The target is the PadR N-terminal domain-containing transcription regulator from Photobacterium, with the sequence: MSNLQIVLLSQLKNHCHTGYDITKLIQHSPWKASHQQVYRELARLEASGCVSIEEVMQQGKPDKKVYSLTDLGRKMLAEAESQQPAIRKFQDDASAMLFLKQPGYYQSMKSEIEQRIAAIEAERASCTEALLLLSLDREQRLLEADAQWCQGVVRAFASGLTQAA

The starting design is a 68-residue minibinder: SLEEILEEHEEVFEQERRERRESGDEDDEEEFAQEFGQEMYQDVKDEIGLTEENEEIVKQYMNEVFLP

Backbone model:
Amino acid sequence: MSNLQIVLLSQLKNHCHTGYDITKLIQHSPWKASHQQVYRELARLEASGCVSIEEVMQQGKPDKKVYSLTDLGRKMLAEAESQQPAIRKFQDDASAMLFLKQPGYYQSMKSEIEQRIAAIEAERASCTEALLLLSLDREQRLLEADAQWCQGVVRAFASGLTQAA
Amino acid sequence: SLEEILEEHEEVFEQERRERRESGDEDDEEEFAQEFGQEMYQDVKDEIGLTEENEEIVKQYMNEVFLP
């Protein structure tokens, strides 16, 4: 079961929702998805029997579509609770760029990180969503560590520690 | 196709815009519409790839459908 499927089924656990309700909830959550990704995945979940769609009659207008969790969907969500964690790999673009031994990349990366930290601090000040706050806290802590690393790389390149190779 | 992606995004946009208004949500409609336009742009990029021609078509569609 994908992470987006877990998120969507979780939103339906206690309440039925329209597609708009779901996309609005996701905008204020740790998991970002486009409106199209949400609707496509809801259609897949309905086709597999994990979600049902009810059309609610409206006066003189097209029926409103309301999504609900089925018994099968509840079972699938309960099975996801036993998923084992995986930790992040530290093999990314920044790791590869070390071979180029150019301090400018890491100076720019540190500047971008500092801008993102400032944006996170602003977002946290106005945020009331507990799960999003946990996610923003995690991101800020990781970014602070990466900024310190970038500074260390710049110092290492400036000191000539990497020039002998 | 490009046309299918554009039509699909417009359909979802109109459905959500209607549901948003029915819920009494007073959020900025321009920001809401801009989000949809950006999603459409990204889907065209990811699924078809952006050329100068495709990008111009997408930008014109965004201005006509999603923006006032």

The site spans two helical stretches of the target, one bearing Y20 and K24, the other H35, Q36, Y39 and R40, with a strand bearing K64 and K65 alongside. The binder meets it with its first two helices and their connecting loop. All structures and outcomes here are computational predictions, untested by experiment. Each variant is built from, and compared with, the best design so far, called the incumbent.

## E8I/D25S

The binder's E8, in the first helix, forms a salt bridge with target R40, while its loop residue D25 hydrogen-bonds to target Y20 and pairs with K24. In this binder, E8I/D25S reduces predicted binding. The variant cannot be placed reliably, perhaps because it loses acids facing basic residues at both ends of the site.

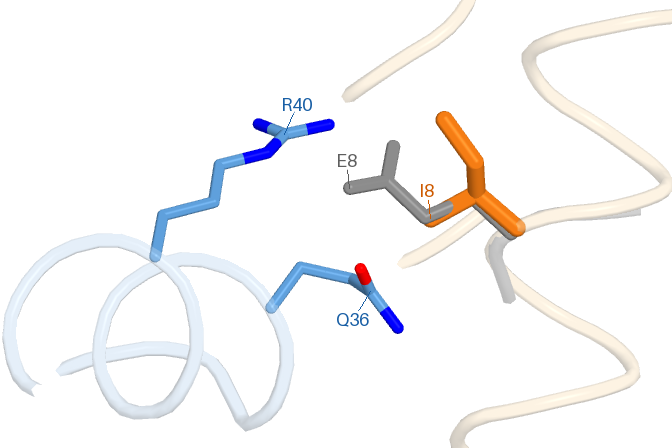
E8I, overlaid on the incumbent's pose near target Q36 and R40, with the old side chain gray, the new one orange and target residues blue. In every panel, a dashed line is a polar contact in that particular model; a bond that most other predictions lack is treated as absent in the text.

## S23G/E47L

Binder S23, ending the first helix, grazes target Y20, and E47 in the second helix pairs with target R40. When it comes to S23G/E47L, predicted binding stays about where it was. The pose is uncertain, so the result only hints that the E47 salt bridge is dispensable.

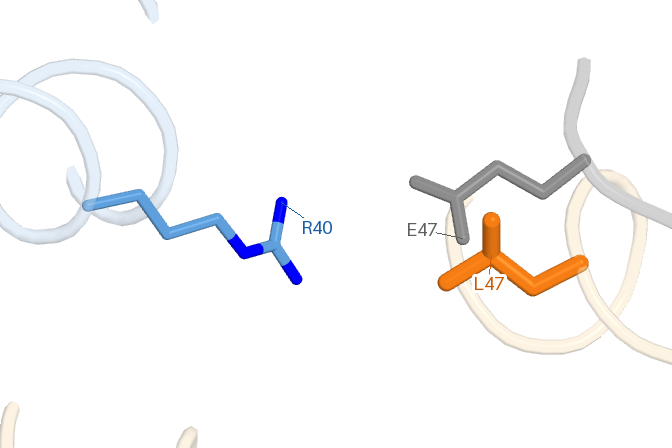
E47L beside target R40.

## E16R/E35D

Binder E16 lies against target Y20 and Y39 and hydrogen-bonds to T23 and H35. Binder E35, in the second helix, hydrogen-bonds to target Q27. For E16R/E35D, the computed consequence is that binding worsens. No dependable pose emerges. Arginine may be too large for so enclosed a position, although the shorter aspartate could also fall short of Q27.

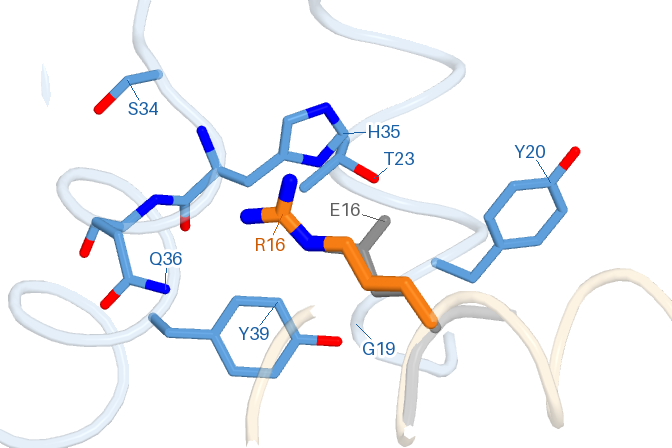
E16R, overlaid on the incumbent's pose among target Y20, T23, H35 and Y39.

## Q15D/D43M

The binder's Q15, in the first helix, brushes target Y39 and K65, and its D43, in the second, forms a salt bridge with target R40. The verdict on Q15D/D43M is reduced predicted binding. The placement is unreliable, and either the new charge near Y39 or the lost partner for R40 could be responsible.

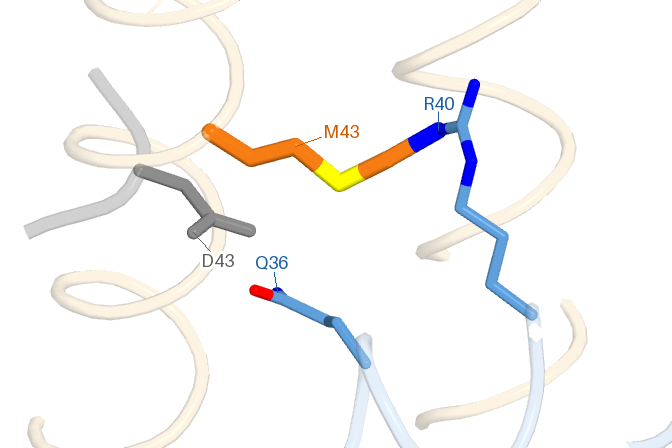
D43M near target Q36 and R40.

## Q15R/M62F

Binder Q15 lightly contacts target Y39 and K65, whereas M62, in the third helix, has no lasting target contact. On the matter of Q15R/M62F, modelled binding suffers. Without a trustworthy pose, repulsion from K65 and disturbed packing within the binder are both conjectures.

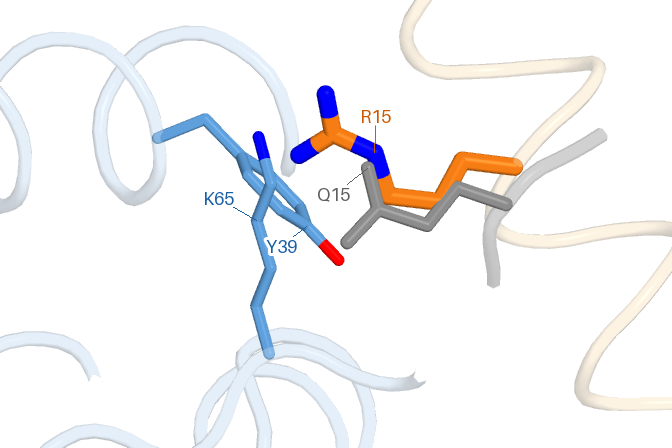
Q15R near target Y39 and K65.

## E22A/E47D

Binder E22, late in the first helix, skims target Q58, K61 and K64, and E47 pairs with target R40. The model suggests that E22A/E47D leaves affinity far higher than before, and the variant becomes the incumbent.

A22 only brushes the target lysines, and D47 makes no steady contact. Elsewhere, binder E19 gains hydrogen bonds to target Y39 and the G19 backbone, and binder Q15 meets target K65. The binder's E35 and D43 lose their links to Q27 and R40. The smaller side chains may let the first helix seat better, but neither substitution is tested alone.

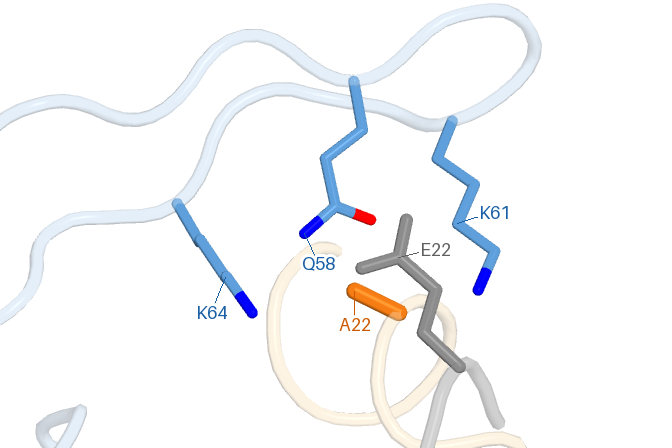
E22A near target Q58, K61 and K64.

## E19I/R20D

Binder E19, in the first helix, now hydrogen-bonds to target Y39 and the backbone of G19, Y20 and K65. Its neighbor R20 rests against target Y20. In this binder, E19I/R20D sharply reduces predicted binding. No reliable pose remains. Isoleucine cannot accept the glutamate's hydrogen bonds, a likely cost, and aspartate offers the tyrosine ring less surface than arginine does.

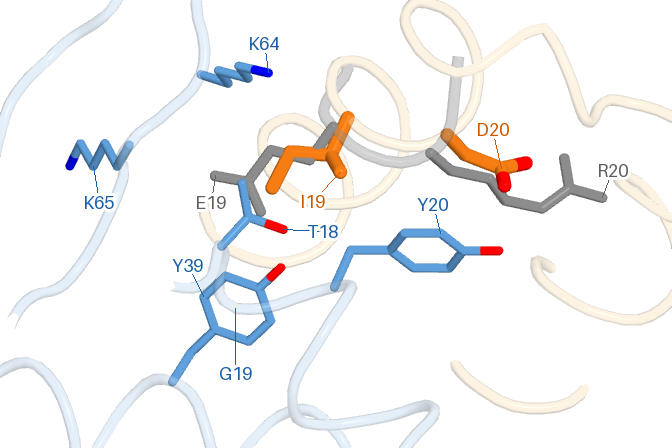
E19I/R20D, overlaid on the incumbent's pose near target T18, G19, Y20, Y39, K64 and K65.

## H9N/D47R

The binder's H9, in the first helix, leans on target Q36, and its D47 has no stable partner. With H9N/D47R, predicted binding gets better, and both substitutions are carried forward.

N9 adds a hydrogen bond to Q36, a natural pairing of amides. In the second helix, binder F32 gains contact with target H35 and F36 with Q36, although binder V12 loses Q36. R47 sits near the like-charged target R40, so the amide pairing is the more obvious explanation, though an unproven one.

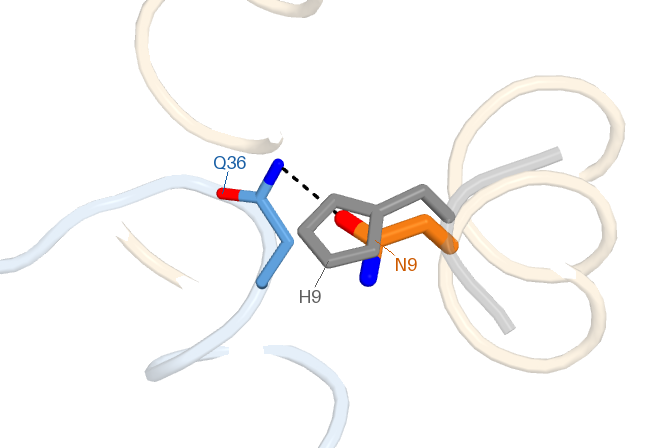
H9N beside target Q36.

## V12L/E16A

In the binder's first helix, V12 touches target Y39, while E16 contacts target Y20 and Y39 and hydrogen-bonds to T23 and H35. The computed consequence of V12L/E16A is that binding improves, making this the incumbent.

The longer L12 reaches both Q36 and Y39, and A16 retains contact with Y39. Binder E39 gains a hydrogen bond to target H35, and F32 meets target Y20. Leucine may fill space better while alanine avoids the cost of burying a charge, but their contributions cannot be separated.

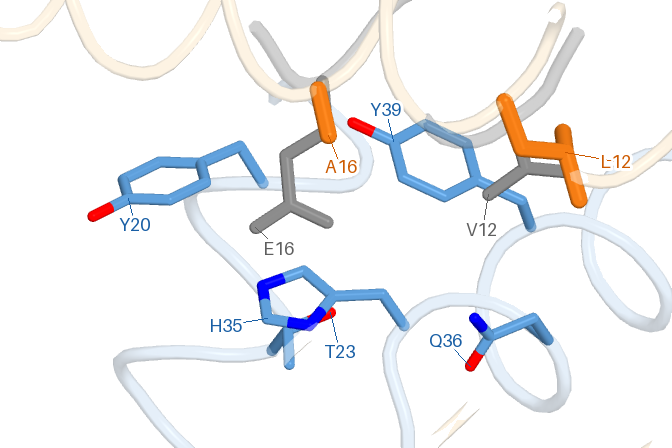
V12L/E16A among target Y20, T23, H35, Q36 and Y39.

## Q15E/F36S

Binder Q15 lies against target Y39, and binder F36 covers target H35 and Q36. The verdict on Q15E/F36S is weaker predicted binding. E15 gains a salt bridge with K65, but S36 offers only a backbone hydrogen bond to Q36, and binder E19 loses its bonds to Y39 and the Y20 backbone. The lost ring and the disturbed network probably outweigh the new ion pair.

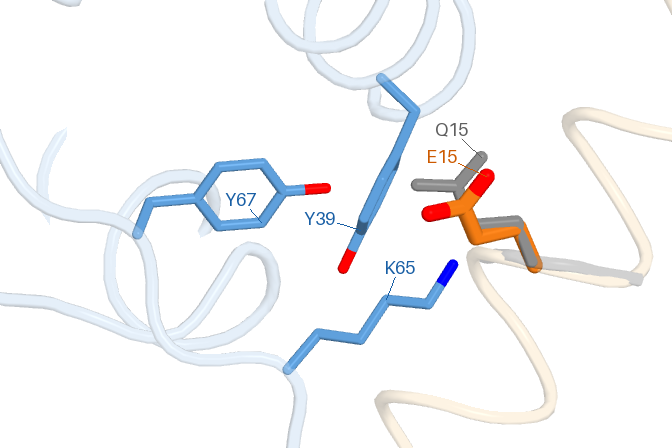
Q15E near target Y39, K65 and Y67, with the incumbent overlaid on the new pose.

## S23A/Y61F

The binder's S23 rests on target Y20, while its Y61, in the third helix, makes no regular target contact. On the matter of S23A/Y61F, modelled binding is essentially unaffected, and the incumbent stands. A23 keeps the Y20 contact, and binder E19 rearranges its contacts. Neither hydroxyl appears necessary.

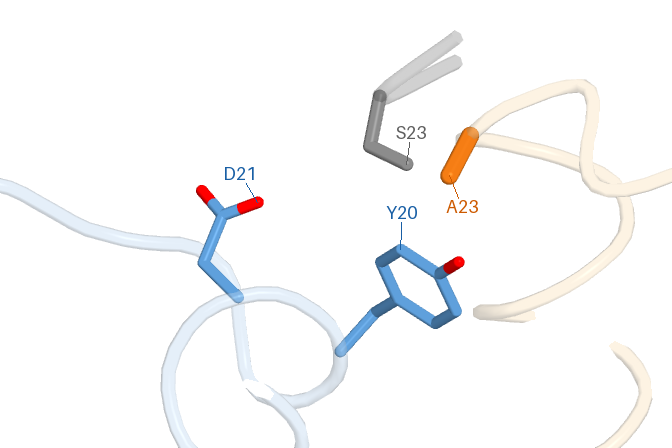
S23A near target Y20 and D21.

## E8D/Q15I

Binder E8 pairs with target R40, and Q15 adjoins target Y39. The model suggests that E8D/Q15I leaves affinity about where it was, so the variant is not adopted. D8 preserves the salt bridge and I15 the tyrosine contact, which may explain the tolerance, even though binder E19 trades its bonds to target Y39 and the Y20 backbone for one to the G19 backbone.

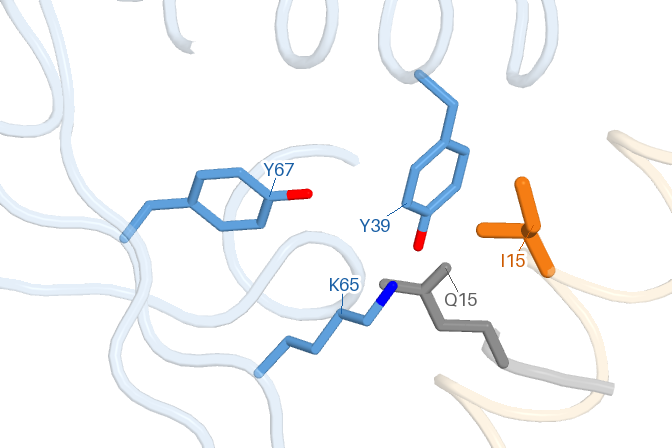
Q15I near target Y39, K65 and Y67.

## E10K/Q15I

Binder E10, in the first helix, does not engage the target, whereas Q15 contacts target Y39. In this binder, E10K/Q15I does not appreciably alter predicted binding, and the incumbent remains. K10 stays clear of the target and I15 meets Y39. Binder D43 and R47 lose packing against target Q36 and R40, respectively, at no apparent net cost.

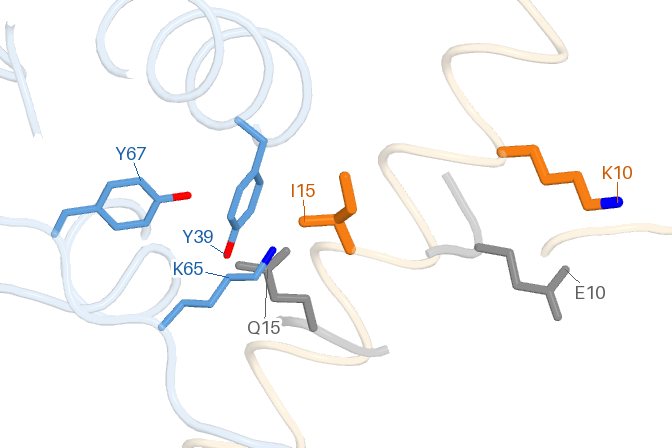
E10K/Q15I, shown with target Y39, K65 and Y67.

## Q15E/E19L

The binder's Q15 touches target Y39, and its E19 hydrogen-bonds to that tyrosine and to the backbone of target Y20 and K65. When it comes to Q15E/E19L, predicted binding gets much worse. The variant has no dependable placement. As with isoleucine, leucine at position 19 probably leaves the target's backbone groups unsatisfied, though E15 may contribute.

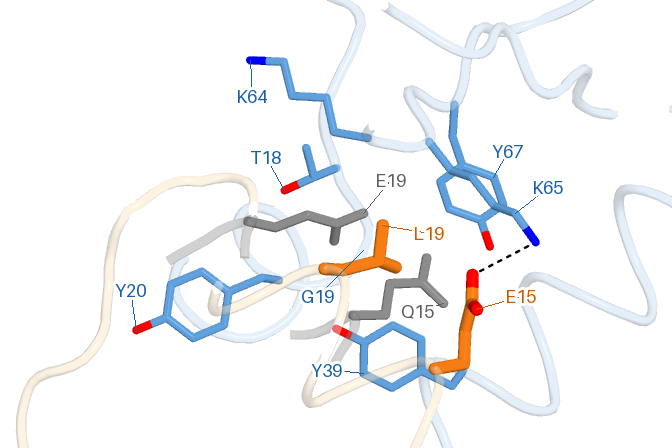
Q15E/E19L near target T18, G19, Y20, Y39, K64 and K65.

## A16P/R21A

Binder A16 sits against target Y39, while R21, further along the same helix, has no persistent target contact. For A16P/R21A, the computed consequence is that binding worsens greatly. The pose is uncertain. Proline lacks the amide hydrogen that a helix needs, and may distort the segment carrying binder L12 and E19.

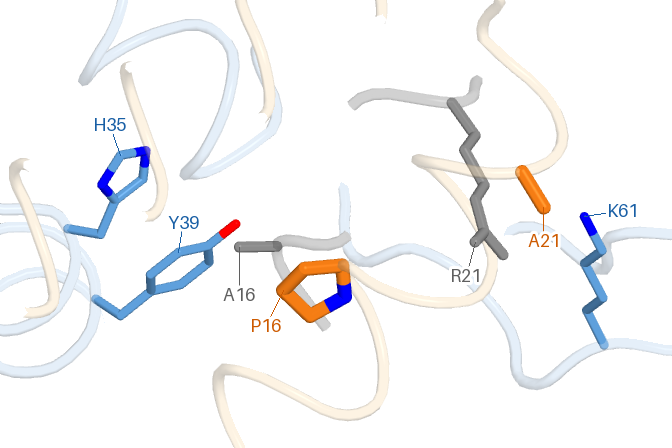
A16P/R21A, overlaid on the incumbent's pose near target H35, Y39 and K61.

## E8Y/R20Q

Binder E8 forms a salt bridge with target R40, and binder R20 lies along target Y20. The verdict on E8Y/R20Q is reduced predicted binding. Y8 contacts Q36 and R40 and hydrogen-bonds to the R40 backbone, while Q20 still meets Y20. These contacts seem not to replace the charge pairing, consistent with the results for isoleucine and aspartate at position 8, although arginine's loss may also matter.

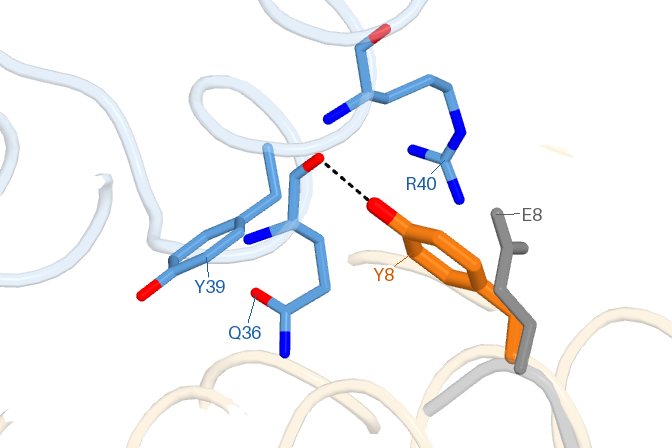
E8Y near target Q36, Y39 and R40.

## A16V/E39K

The binder's A16 touches target Y39. Its E39, in the second helix, contacts target S34 and hydrogen-bonds to the side chain and backbone of H35. On the matter of A16V/E39K, modelled binding suffers severely. No reliable pose is found. Lysine cannot replace glutamate as a hydrogen-bond acceptor, and branched valine may crowd the interface or weaken the helix.

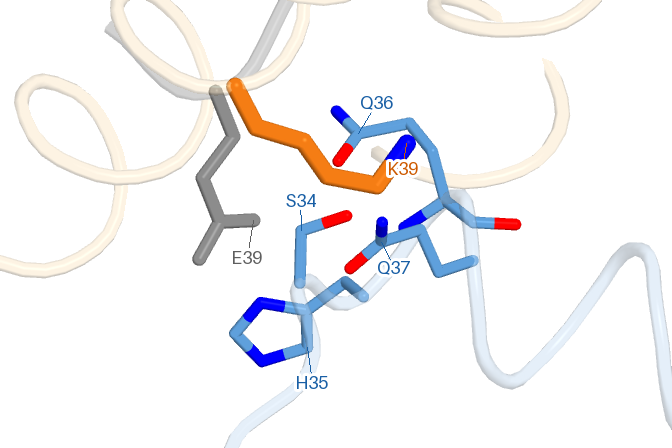
E39K, overlaid on the incumbent's pose near target S34, H35, Q36 and Q37.

## N9Q/Q15D

Binder N9 hydrogen-bonds to target Q36, and Q15 rests against target Y39. The model suggests that N9Q/Q15D leaves affinity far lower than before. Q9 and D15 keep both interactions, so the contacts do not explain the drop. Every variant with a charge at position 15 has fared worse, but always alongside another substitution.

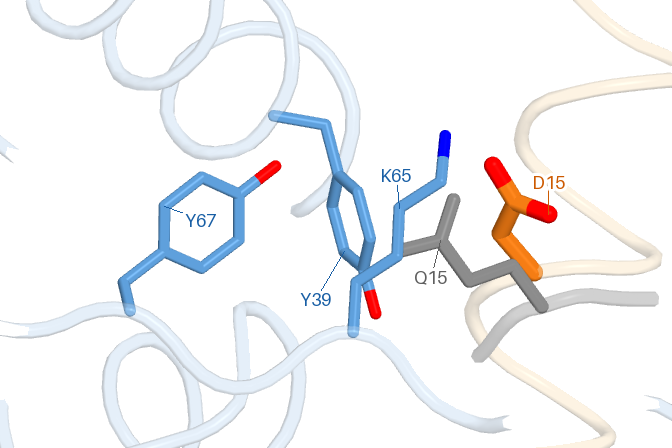
Q15D near target Y39, K65 and Y67.

## What the target favors

The best design carries H9N/V12L/E16A/E22A/E47R. It is predicted to bind far better than the start, through a confidently modelled interface, and its sequence is: SLEEILEENEELFEQARRERRASGDEDDEEEFAQEFGQEMYQDVKDRIGLTEENEEIVKQYMNEVFLP

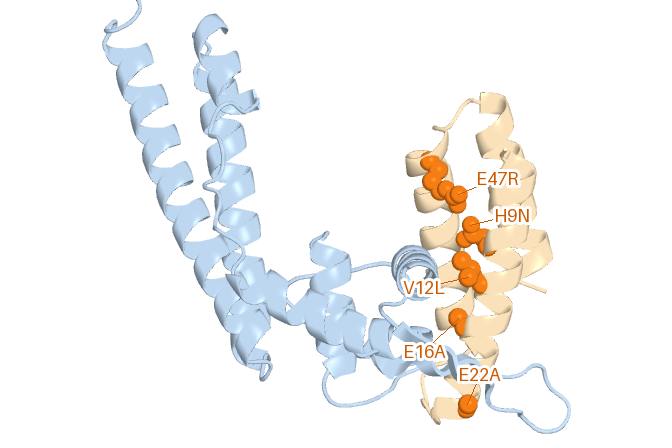
The final complex, with the target pale blue, the binder pale orange and side chains that differ from the start as orange spheres.

Although paired substitutions leave individual contributions uncertain, the predictions favor a nonpolar center flanked by well-placed acids. At the center, binder L12 and a small A16 meet target Y39, F32 and F36 cover target Y20, H35 and Q36, and N9 offers Q36 a short amide. Around it, glutamates at binder positions 19 and 39 hydrogen-bond to the target's backbone and side chains, and acids at 8 and 43 face target R40. Keeping binder R20 against target Y20, D25 in the loop and alanine at 22 is also favored.

Binder positions 10, 23, 47 and 61 appear more permissive, and position 15 accepts glutamine or isoleucine. The predictions disfavor a charge at 15, a hydrophobic residue at 19, arginine, valine or proline at 16, and loss of the ring at 36 or the acid at 8 or 39.